Editing a minibinder against a bacterial glycosyltransferase

An arginine on a helix of this bacterial glycosyltransferase offers a binder both a charged tip to pair with and a long stem to lie against. Small and nonpolar residues precede it along the helix, and leucines and a valine sit nearby.

Target sequence: MTVNVAAKPVRILVFAKAPRPGFAKTRLIPALGTVGAAALARRMLDDTVADALAAAVGPVELVATPHVGTLAWRDIALPTGIAVTDQGEGDLGQRMARAVRRTAERGEAALLIGTDCVELGPAVLRAAAATLCTHDAVIHPSTDGGYVLLGLSRFHPRLFSGIAWSTETVAAVTVARLREIGWSLHVGNAMHDIDVPGDLRHLPVRLPERDGPPRQ

Starting minibinder, 67 residues: MREDIRRELRRFGEDLRRHGDEIEISEEEFRNFLRVLMRYLGYSEEDFERVDVDALYDEVERIRNER

A model of the two together, with the target as the first chain:
């Protein structure tokens, strides 16, 4: 009989597209140009991974698309000490389900995040991870009707199948599915994705643990 | 100029170099990008208004043209 770990680690699953010109954040190209949009995407990817590592709640896994061996990822430096996996084929639900199922099979809880929400700093990630000690799930909705964070202590396919991922209903449907399967849920504050030019107004002041703004 | 802005502009110029002459950036696109970058890094609009955008654009072009 193996000895069980007293506390379940929380794996942060960072879903990301390669931050290349013309590939990531393409809806910002009219405002920033192709290189500018990619530069912002690269910085947000770097900061998301750094914040996930700084949260120190468990392993950090970059779940990348396309596969990291492709030219899209060439010359993109990633920190050591993270796992890097491929999102694989299918719609977003299939990709997320695959990553969460794999995480649950390791005996770990999962925090699913993208790279588009600057408000998911280390303290928010630590609070979400702590919530999974007392709840089956935690969610931070996005203001556009999706979510920026979904934390799960277990895997259930109902949370990922048959969802219209490009709609404003995603968070509401996910909450209804959690209720249906009888899982306890904490709903955190809604937050903003940075996706279209109008969203740029939501870029926050950087947290103290990083280089801050210059003195005035 | 702050070191964080300088670091990001060096990366930006190096990305332009990797694409050779295939991608051009207008002065307007650069100004917009710089404003957004500075906001992302926590600078105010007042801070942005004090920046010599033309000098930074020239620096990016210099980096673009490095061997």
């Amino acid at each position: 009989m193996t000895v069980n770990v007293a506390a379940k680690p929380v794996r942060i699953l960072v879903f990301a597209k390669a931050p290349r010109p013309g590939f990531a954040k393409t809806r910002l190209i009219p405002a920033l140009g192709t290189v500018g949009a990619a530069a912002l995407a690269r910085r947000m990817l770097d900061d998301t991974v750094a914040d996930a590592l700084a949260a120190a709640v468990g392993p950090v896994e970059l779940v990348a698309t396309p596969h990291v061996g492709t030219l899209a990822w060439r010359d993109i430096a990633l920190p050591t000490g993270i796992a890097v996996t491929d999102q694989g084929e299918g719609d977003l639900g299939q990709r997320m389900a695959r990553a969460v199922r794999r995480t649950a099979e390791r005996g770990e809880a999962a925090l699913l995040i993208g790279t588009d929400c600057v408000e998911l700093g280390p303290a928010v990630l630590r609070a979400a991870a702590a919530t999974l000690c007392t709840h089956d799930a935690v969610i931070h909705p996005s203001t556009d009707g999706g979510y920026v964070l979904l934390g799960l202590s277990r895997f259930h396919p109902r949370l990922f199948s048959g969802i219209a991922w490009s709609t404003e209903t995603v968070a509401a449907v996910t909450v209804a599915r959690l209720r249906e399967i009888g899982w306890s849920l904490h709903v955190g504050n809604a937050m903003h994705d940075i996706d279209v030019p109008g969203d740029l107004r939501h870029l926050p002041v950087r947290l103290p643990e990083r280089d801050g703004p210059p003195r005035q | 100029m702050r070191e964080d802005i300088r670091r990001e502009l060096r990366r930006f110029g190096e990305d332009l170099r990797r694409h050779g002459d295939e991608i051009e950036i207008s002065e307007e696109e650069f100004r917009n990008f710089l404003r957004v970058l500075m906001r992302y890094l926590g600078y105010s609009e007042e801070d942005f208004e004090r920046v010599d955008v033309d000098a930074l654009y020239d620096e990016v072009e210099r980096i673009r043209n490095e061997r």

The structures and outcomes described here reflect how a prediction model sees the interface, and none comes from an experiment. Each step edits the parent, meaning the best design so far.

Step 1 is Tyr40Phe, in binder helix 2. The tyrosine lies among target Leu40, Arg43, Met44, Val118 and Leu203 and hydrogen-bonds to target Asp47. The edit is predicted to diminish binding. Phenylalanine keeps most of the packing but loses Asp47, and the neighbouring binder Arg39 loses its backbone hydrogen bond to the target. The hydroxyl probably helps hold this part of the helix in place.

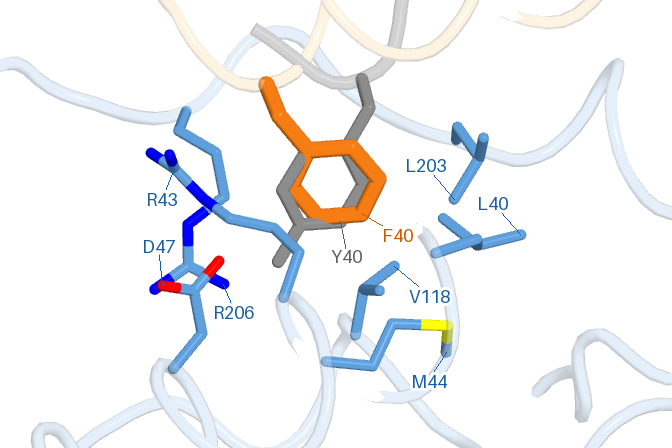
Tyr40Phe near target Arg43, Met44, Asp47 and Val118, with the old side chain gray, the new one orange and target residues blue. Only one of the repeated predictions is pictured each time, with dashes for its possible hydrogen bonds; the description keeps to bonds found in a majority of the models.

Step 2, Arg39Ser, replaces a helix 2 arginine that lies against target Arg201 and Leu203 and hydrogen-bonds to the Arg201 backbone. Predicted binding diminishes sharply. The variant cannot be placed reliably on the target, and serine is plausibly too short to reach that backbone.

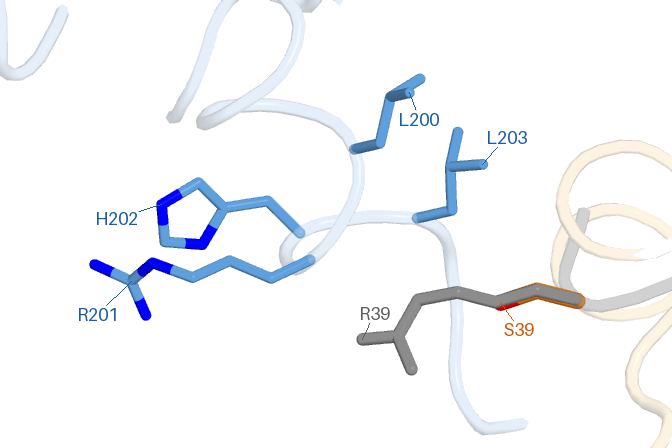
Arg39Ser beside target Leu200, Arg201, His202 and Leu203.

Step 3 combines Asp4Glu + Ile23Glu + Phe33Tyr. Asp4 in helix 1 has no lasting contact, loop residue Ile23 touches target Val35, and Phe33 in helix 2 covers target Gly36 and Ala39. Together the edits are predicted to boost binding, and this design becomes the parent. Glu23 meets target Pro21 and hydrogen-bonds to Thr34, Tyr33 covers the same flat patch, and Glu4 grazes target Arg43. The new hydrogen bond may help, but no edit is tested alone.

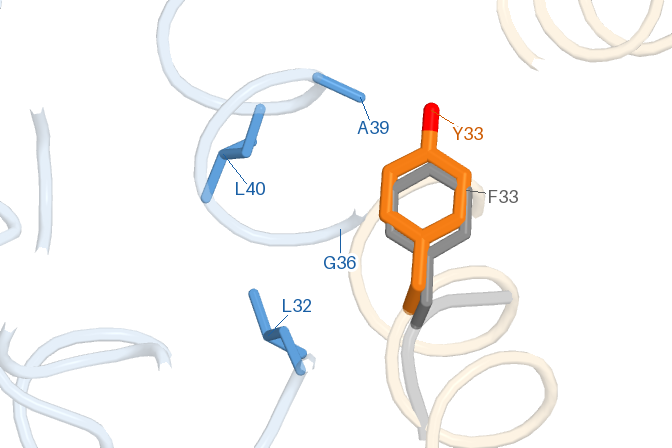
Phe33Tyr with target Leu32, Gly36, Ala39 and Leu40.

Step 4 is Glu23Val + Leu41Glu + Asp47Tyr. Glu23 contacts target Pro21 and Thr34, Leu41 in helix 2 brushes target Arg43 and Arg206, and the binder's own Asp47, in helix 3, has no regular partner. The set diminishes predicted binding. Val23 loses the hydrogen bond, Tyr47 remains unengaged, and Glu41 forms a salt bridge to target Arg43 while binder Glu8 loses its own. The new charge pair may merely replace an existing one.

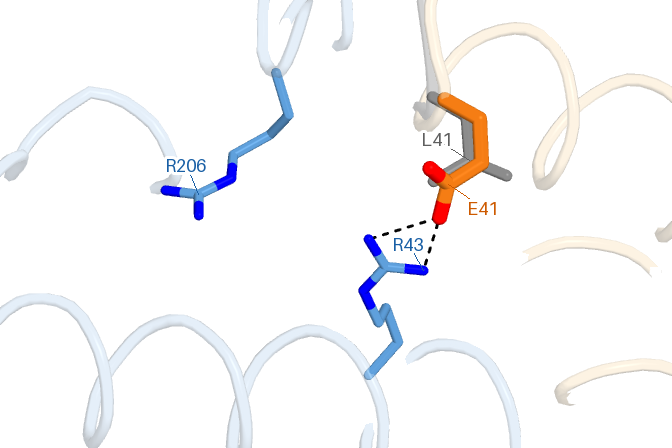
Leu41Glu beside target Arg43 and Arg206.

In step 5, Ile25Met changes a loop residue in light contact with target Leu32 and Gly36. Binding is predicted to diminish. Methionine makes no persistent contact, although binder Val36 now reaches target Leu32. The stiffer, branched isoleucine may support the loop better, but the contacts explain little.

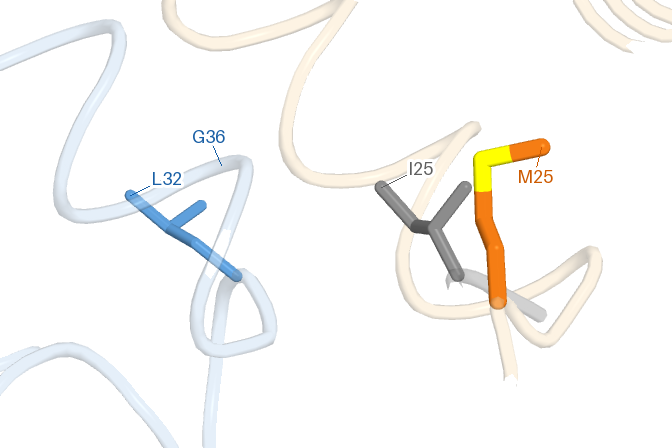
Ile25Met near target Leu32 and Gly36.

Step 6, Asp15Tyr, replaces the helix 1 aspartate that forms a salt bridge with target Arg42. This is predicted to diminish binding greatly. The tyrosine hydrogen-bonds to the backbone of target Pro19 and rests on Pro21 and Ala38, but the salt bridge is gone and binder Arg11 sits close to the similarly charged target Arg43. Among so many arginines, a negative charge seems worth more than added packing.

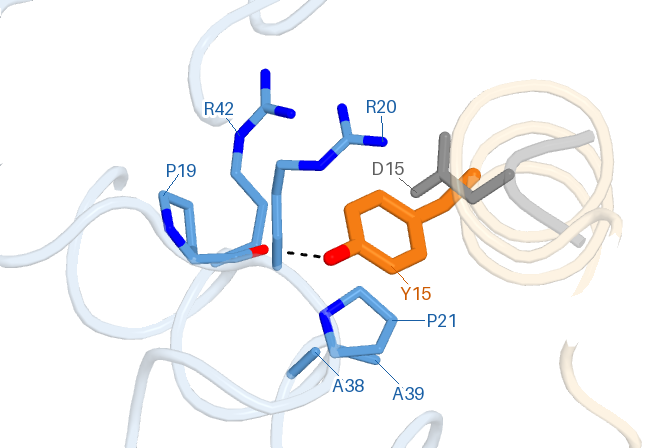
Asp15Tyr with target Pro19, Pro21, Ala38 and Arg42.

Step 7 is Phe12Asn, at a helix 1 ring resting on target Val35 and Ala39. The edit diminishes modelled binding. Asparagine only skims Ala39, and a small polar group probably covers this nonpolar patch poorly. New contacts from binder Ile25 and Val36 apparently do not compensate.

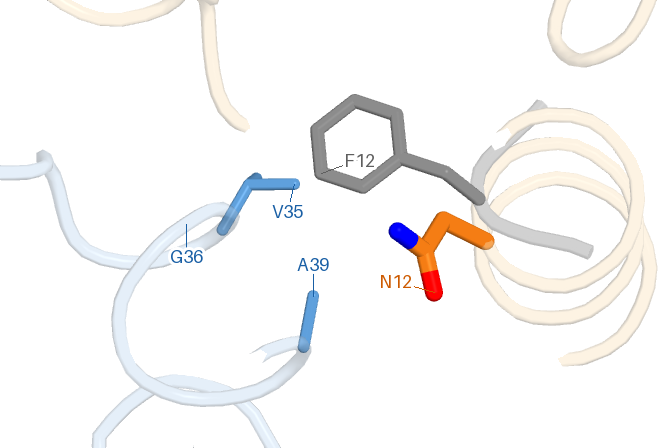
Phe12Asn over target Val35, Gly36 and Ala39.

Step 8 brings Phe12Ser + Glu23Ser + Val36Tyr. On the target, Phe12 covers Val35 and Ala39, Glu23 meets Pro21 and Thr34, and Val36 reaches from helix 2 to Leu40 and Leu200. Binding is predicted to diminish steeply. No dependable bound arrangement emerges. The serines may give up useful contacts while tyrosine crowds the leucines, but the effects cannot be separated.

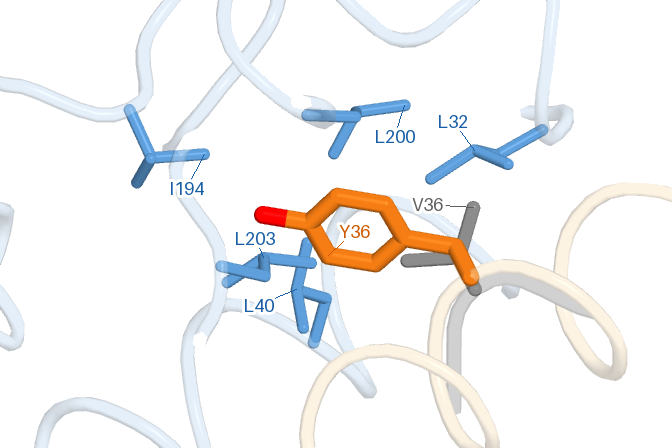
Val36Tyr, overlaid on the parent's pose, with target Leu32, Leu40, Leu200 and Leu203.

Step 9 is Phe12Val + His19Gln + Asn32Trp. Phe12 sits on its nonpolar patch, His19 in helix 1 leans on and hydrogen-bonds to target Arg20, and Asn32 in helix 2 hydrogen-bonds to the backbone of target Ala31. The combination greatly diminishes predicted binding. The binder's position becomes uncertain, leaving no contacts to interpret. Bulky tryptophan may fit badly against that backbone, though either other edit could contribute.

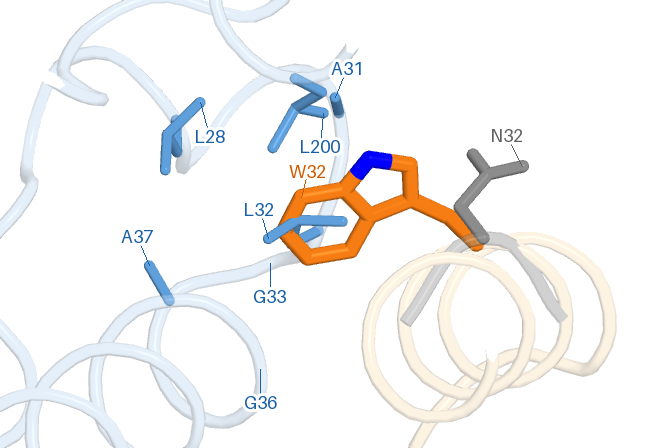
Asn32Trp, overlaid on the parent's pose, with target Leu28, Ala31, Leu32 and Leu200.

Step 10 joins Glu29Leu + Tyr40His + Asp47Glu. Glu29 in helix 2 touches target Leu32 and Gly33, Tyr40 occupies the pocket beside target Asp47, and binder Asp47 has no stable contact. Computed binding diminishes. Leu29 keeps the same neighbours and Glu47 finds none. His40 retains the hydrogen bond but loses target Met44 and Leu203, and the binder shifts. Read with step 1, this suggests that the pocket wants both tyrosine's size and its polar tip, although histidine is not tested alone.

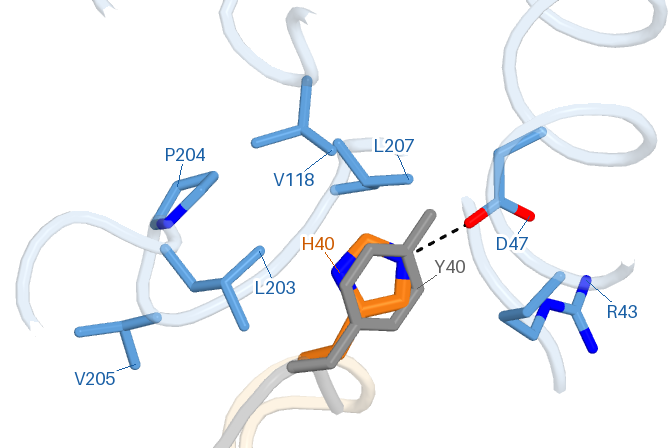
Tyr40His among target Arg43, Asp47, Val118 and Leu203.

Step 11 is His19Tyr + Val36Ala + Leu41Met. His19 engages target Arg20, Val36 touches target Leu40 and Leu200, and Leu41 grazes target Arg43 and Arg206. Predicted binding is essentially unchanged, so the parent stays. Tyr19 gives up the hydrogen bond but spreads across target Arg20, Pro21 and Val35. Ala36 makes only faint contact, and Met41 remains peripheral. A gain at position 19 may offset a loss at 36.

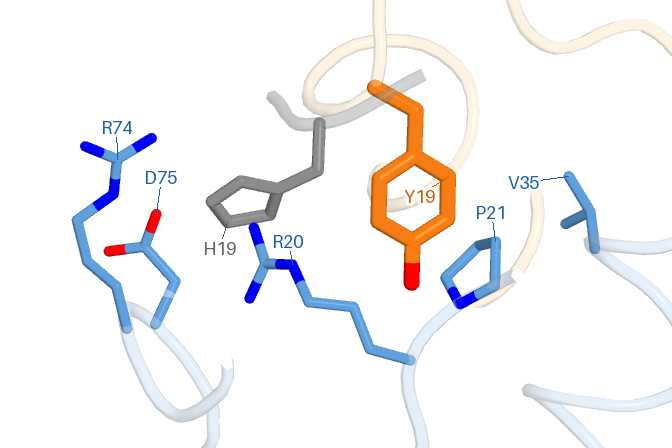
His19Tyr with target Arg20, Pro21 and Val35.

Step 12 is Leu16Phe + His19Tyr + Asp47Thr. Leu16 in helix 1 touches target Val35, His19 engages target Arg20, and binder Asp47 still lacks a partner. These edits are predicted to boost binding and are all carried forward. Phe16 stays on Val35, Tyr19 lies against target Arg20 and Pro21, and Thr47 just reaches target Asp211. Larger rings may cover this surface more fully, though no single edit can take the credit.

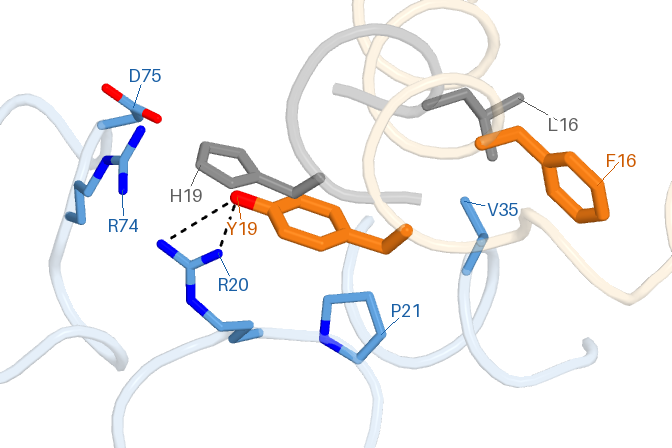
His19Tyr + Leu16Phe near target Arg20, Pro21 and Val35.

Step 13 makes Tyr19Asn + Tyr33His + Arg39Leu. Tyr19 covers target Arg20 and Pro21, Tyr33 covers target Gly36 and Ala39, and Arg39 hydrogen-bonds to the backbone of target Arg201 and Leu203. The trio is predicted to diminish binding severely. The variant has no trustworthy placement. Leucine's side chain cannot make those hydrogen bonds, which fits step 2, but shrinking the tyrosines may also matter.

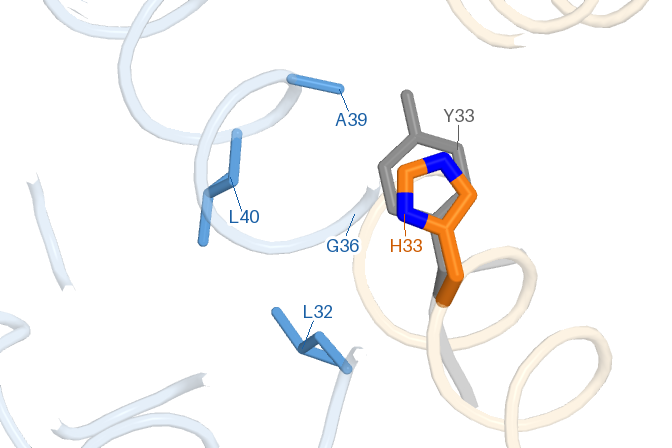
Tyr33His, overlaid on the parent's pose, with target Leu32, Gly36, Ala39 and Leu40.

Step 14 is Arg2Pro + Glu23Val + Glu29Gln. Arg2, near the binder's start, lies close to the like charge of target Arg210. In this parent Glu23 only brushes target Thr34, and Glu29 touches target Leu32 and Gly33. Binding is expected to diminish. Yet Pro2 removes the repulsion, Val23 rests on target Val35, and Gln29 adds hydrogen bonds to the backbone of target Ile29 and Pro30. The contacts do not explain the result, though Glu23Val is shared with step 4.

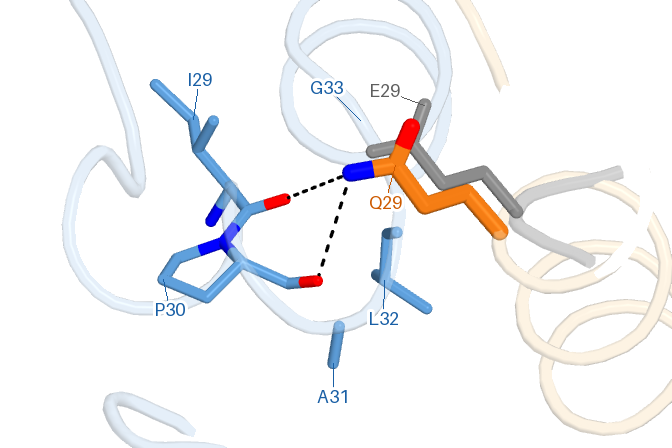
Glu29Gln beside target Ile29, Pro30, Leu32 and Gly33.

Step 15, Leu56Ala, shortens a helix 4 residue with no sustained target contact. The edit is predicted to boost binding and is kept. Ala56 also stays clear of the target, while binder Arg18 gains a backbone hydrogen bond to target Arg20 and binder Tyr19 reaches target Ala38. The effect is presumably indirect, perhaps through how the binder's helices settle together.

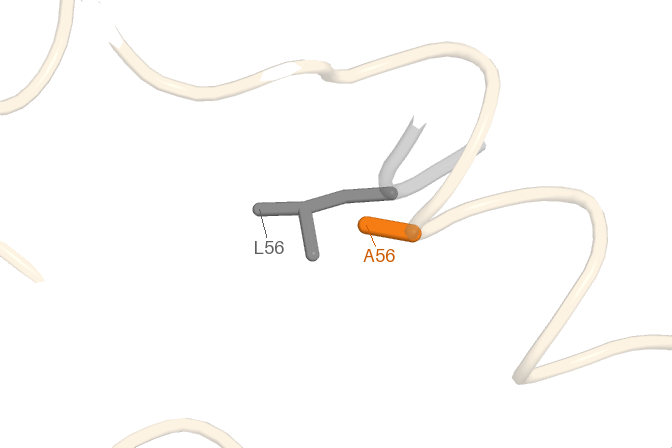
Leu56Ala, with no target residue near enough to draw.

The best design overall carries Asp4Glu + Leu16Phe + His19Tyr + Ile23Glu + Phe33Tyr + Asp47Thr + Leu56Ala, from steps 3, 12 and 15. Together these are predicted to boost binding greatly over the start, and the interface is modelled with confidence.

Final sequence: MREEIRRELRRFGEDFRRYGDEEEISEEEFRNYLRVLMRYLGYSEETFERVDVDAAYDEVERIRNER

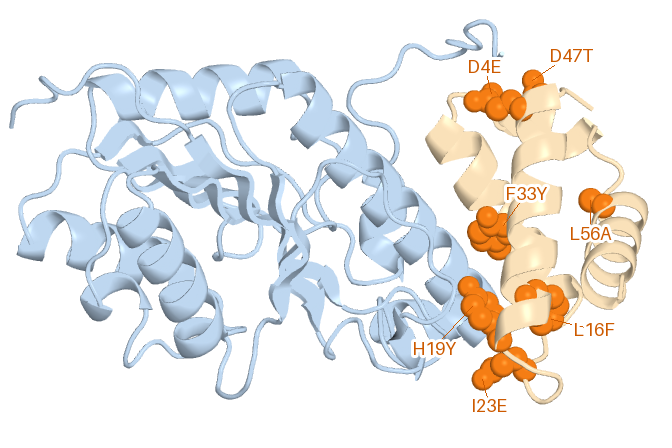
The whole final complex, with the target pale blue, the binder pale orange and side chains that differ from the start as orange spheres.

The predictions favor a binder whose first two helices carry the interface, and single edits give the clearest evidence of what they need. Helix 2 wants tyrosine at 40 to fill the pocket and hydrogen-bond to target Asp47, and arginine at 39 to reach the backbone around target Arg201. Helix 1 wants a large nonpolar side chain at 12 over target Val35 and Ala39, and an acid at 15 facing target Arg42. Combined edits give more tentative support to aromatic rings at binder positions 16, 19 and 33, glutamate at 23, asparagine at 32 and a compact nonpolar residue at 36. The predictions also prefer isoleucine to methionine at 25, and alanine to leucine at 56, away from the target. They argue against trimming residues 12, 39 and 40, trading the salt bridge at 15 for packing and, less certainly, placing bulky rings at 32 or 36.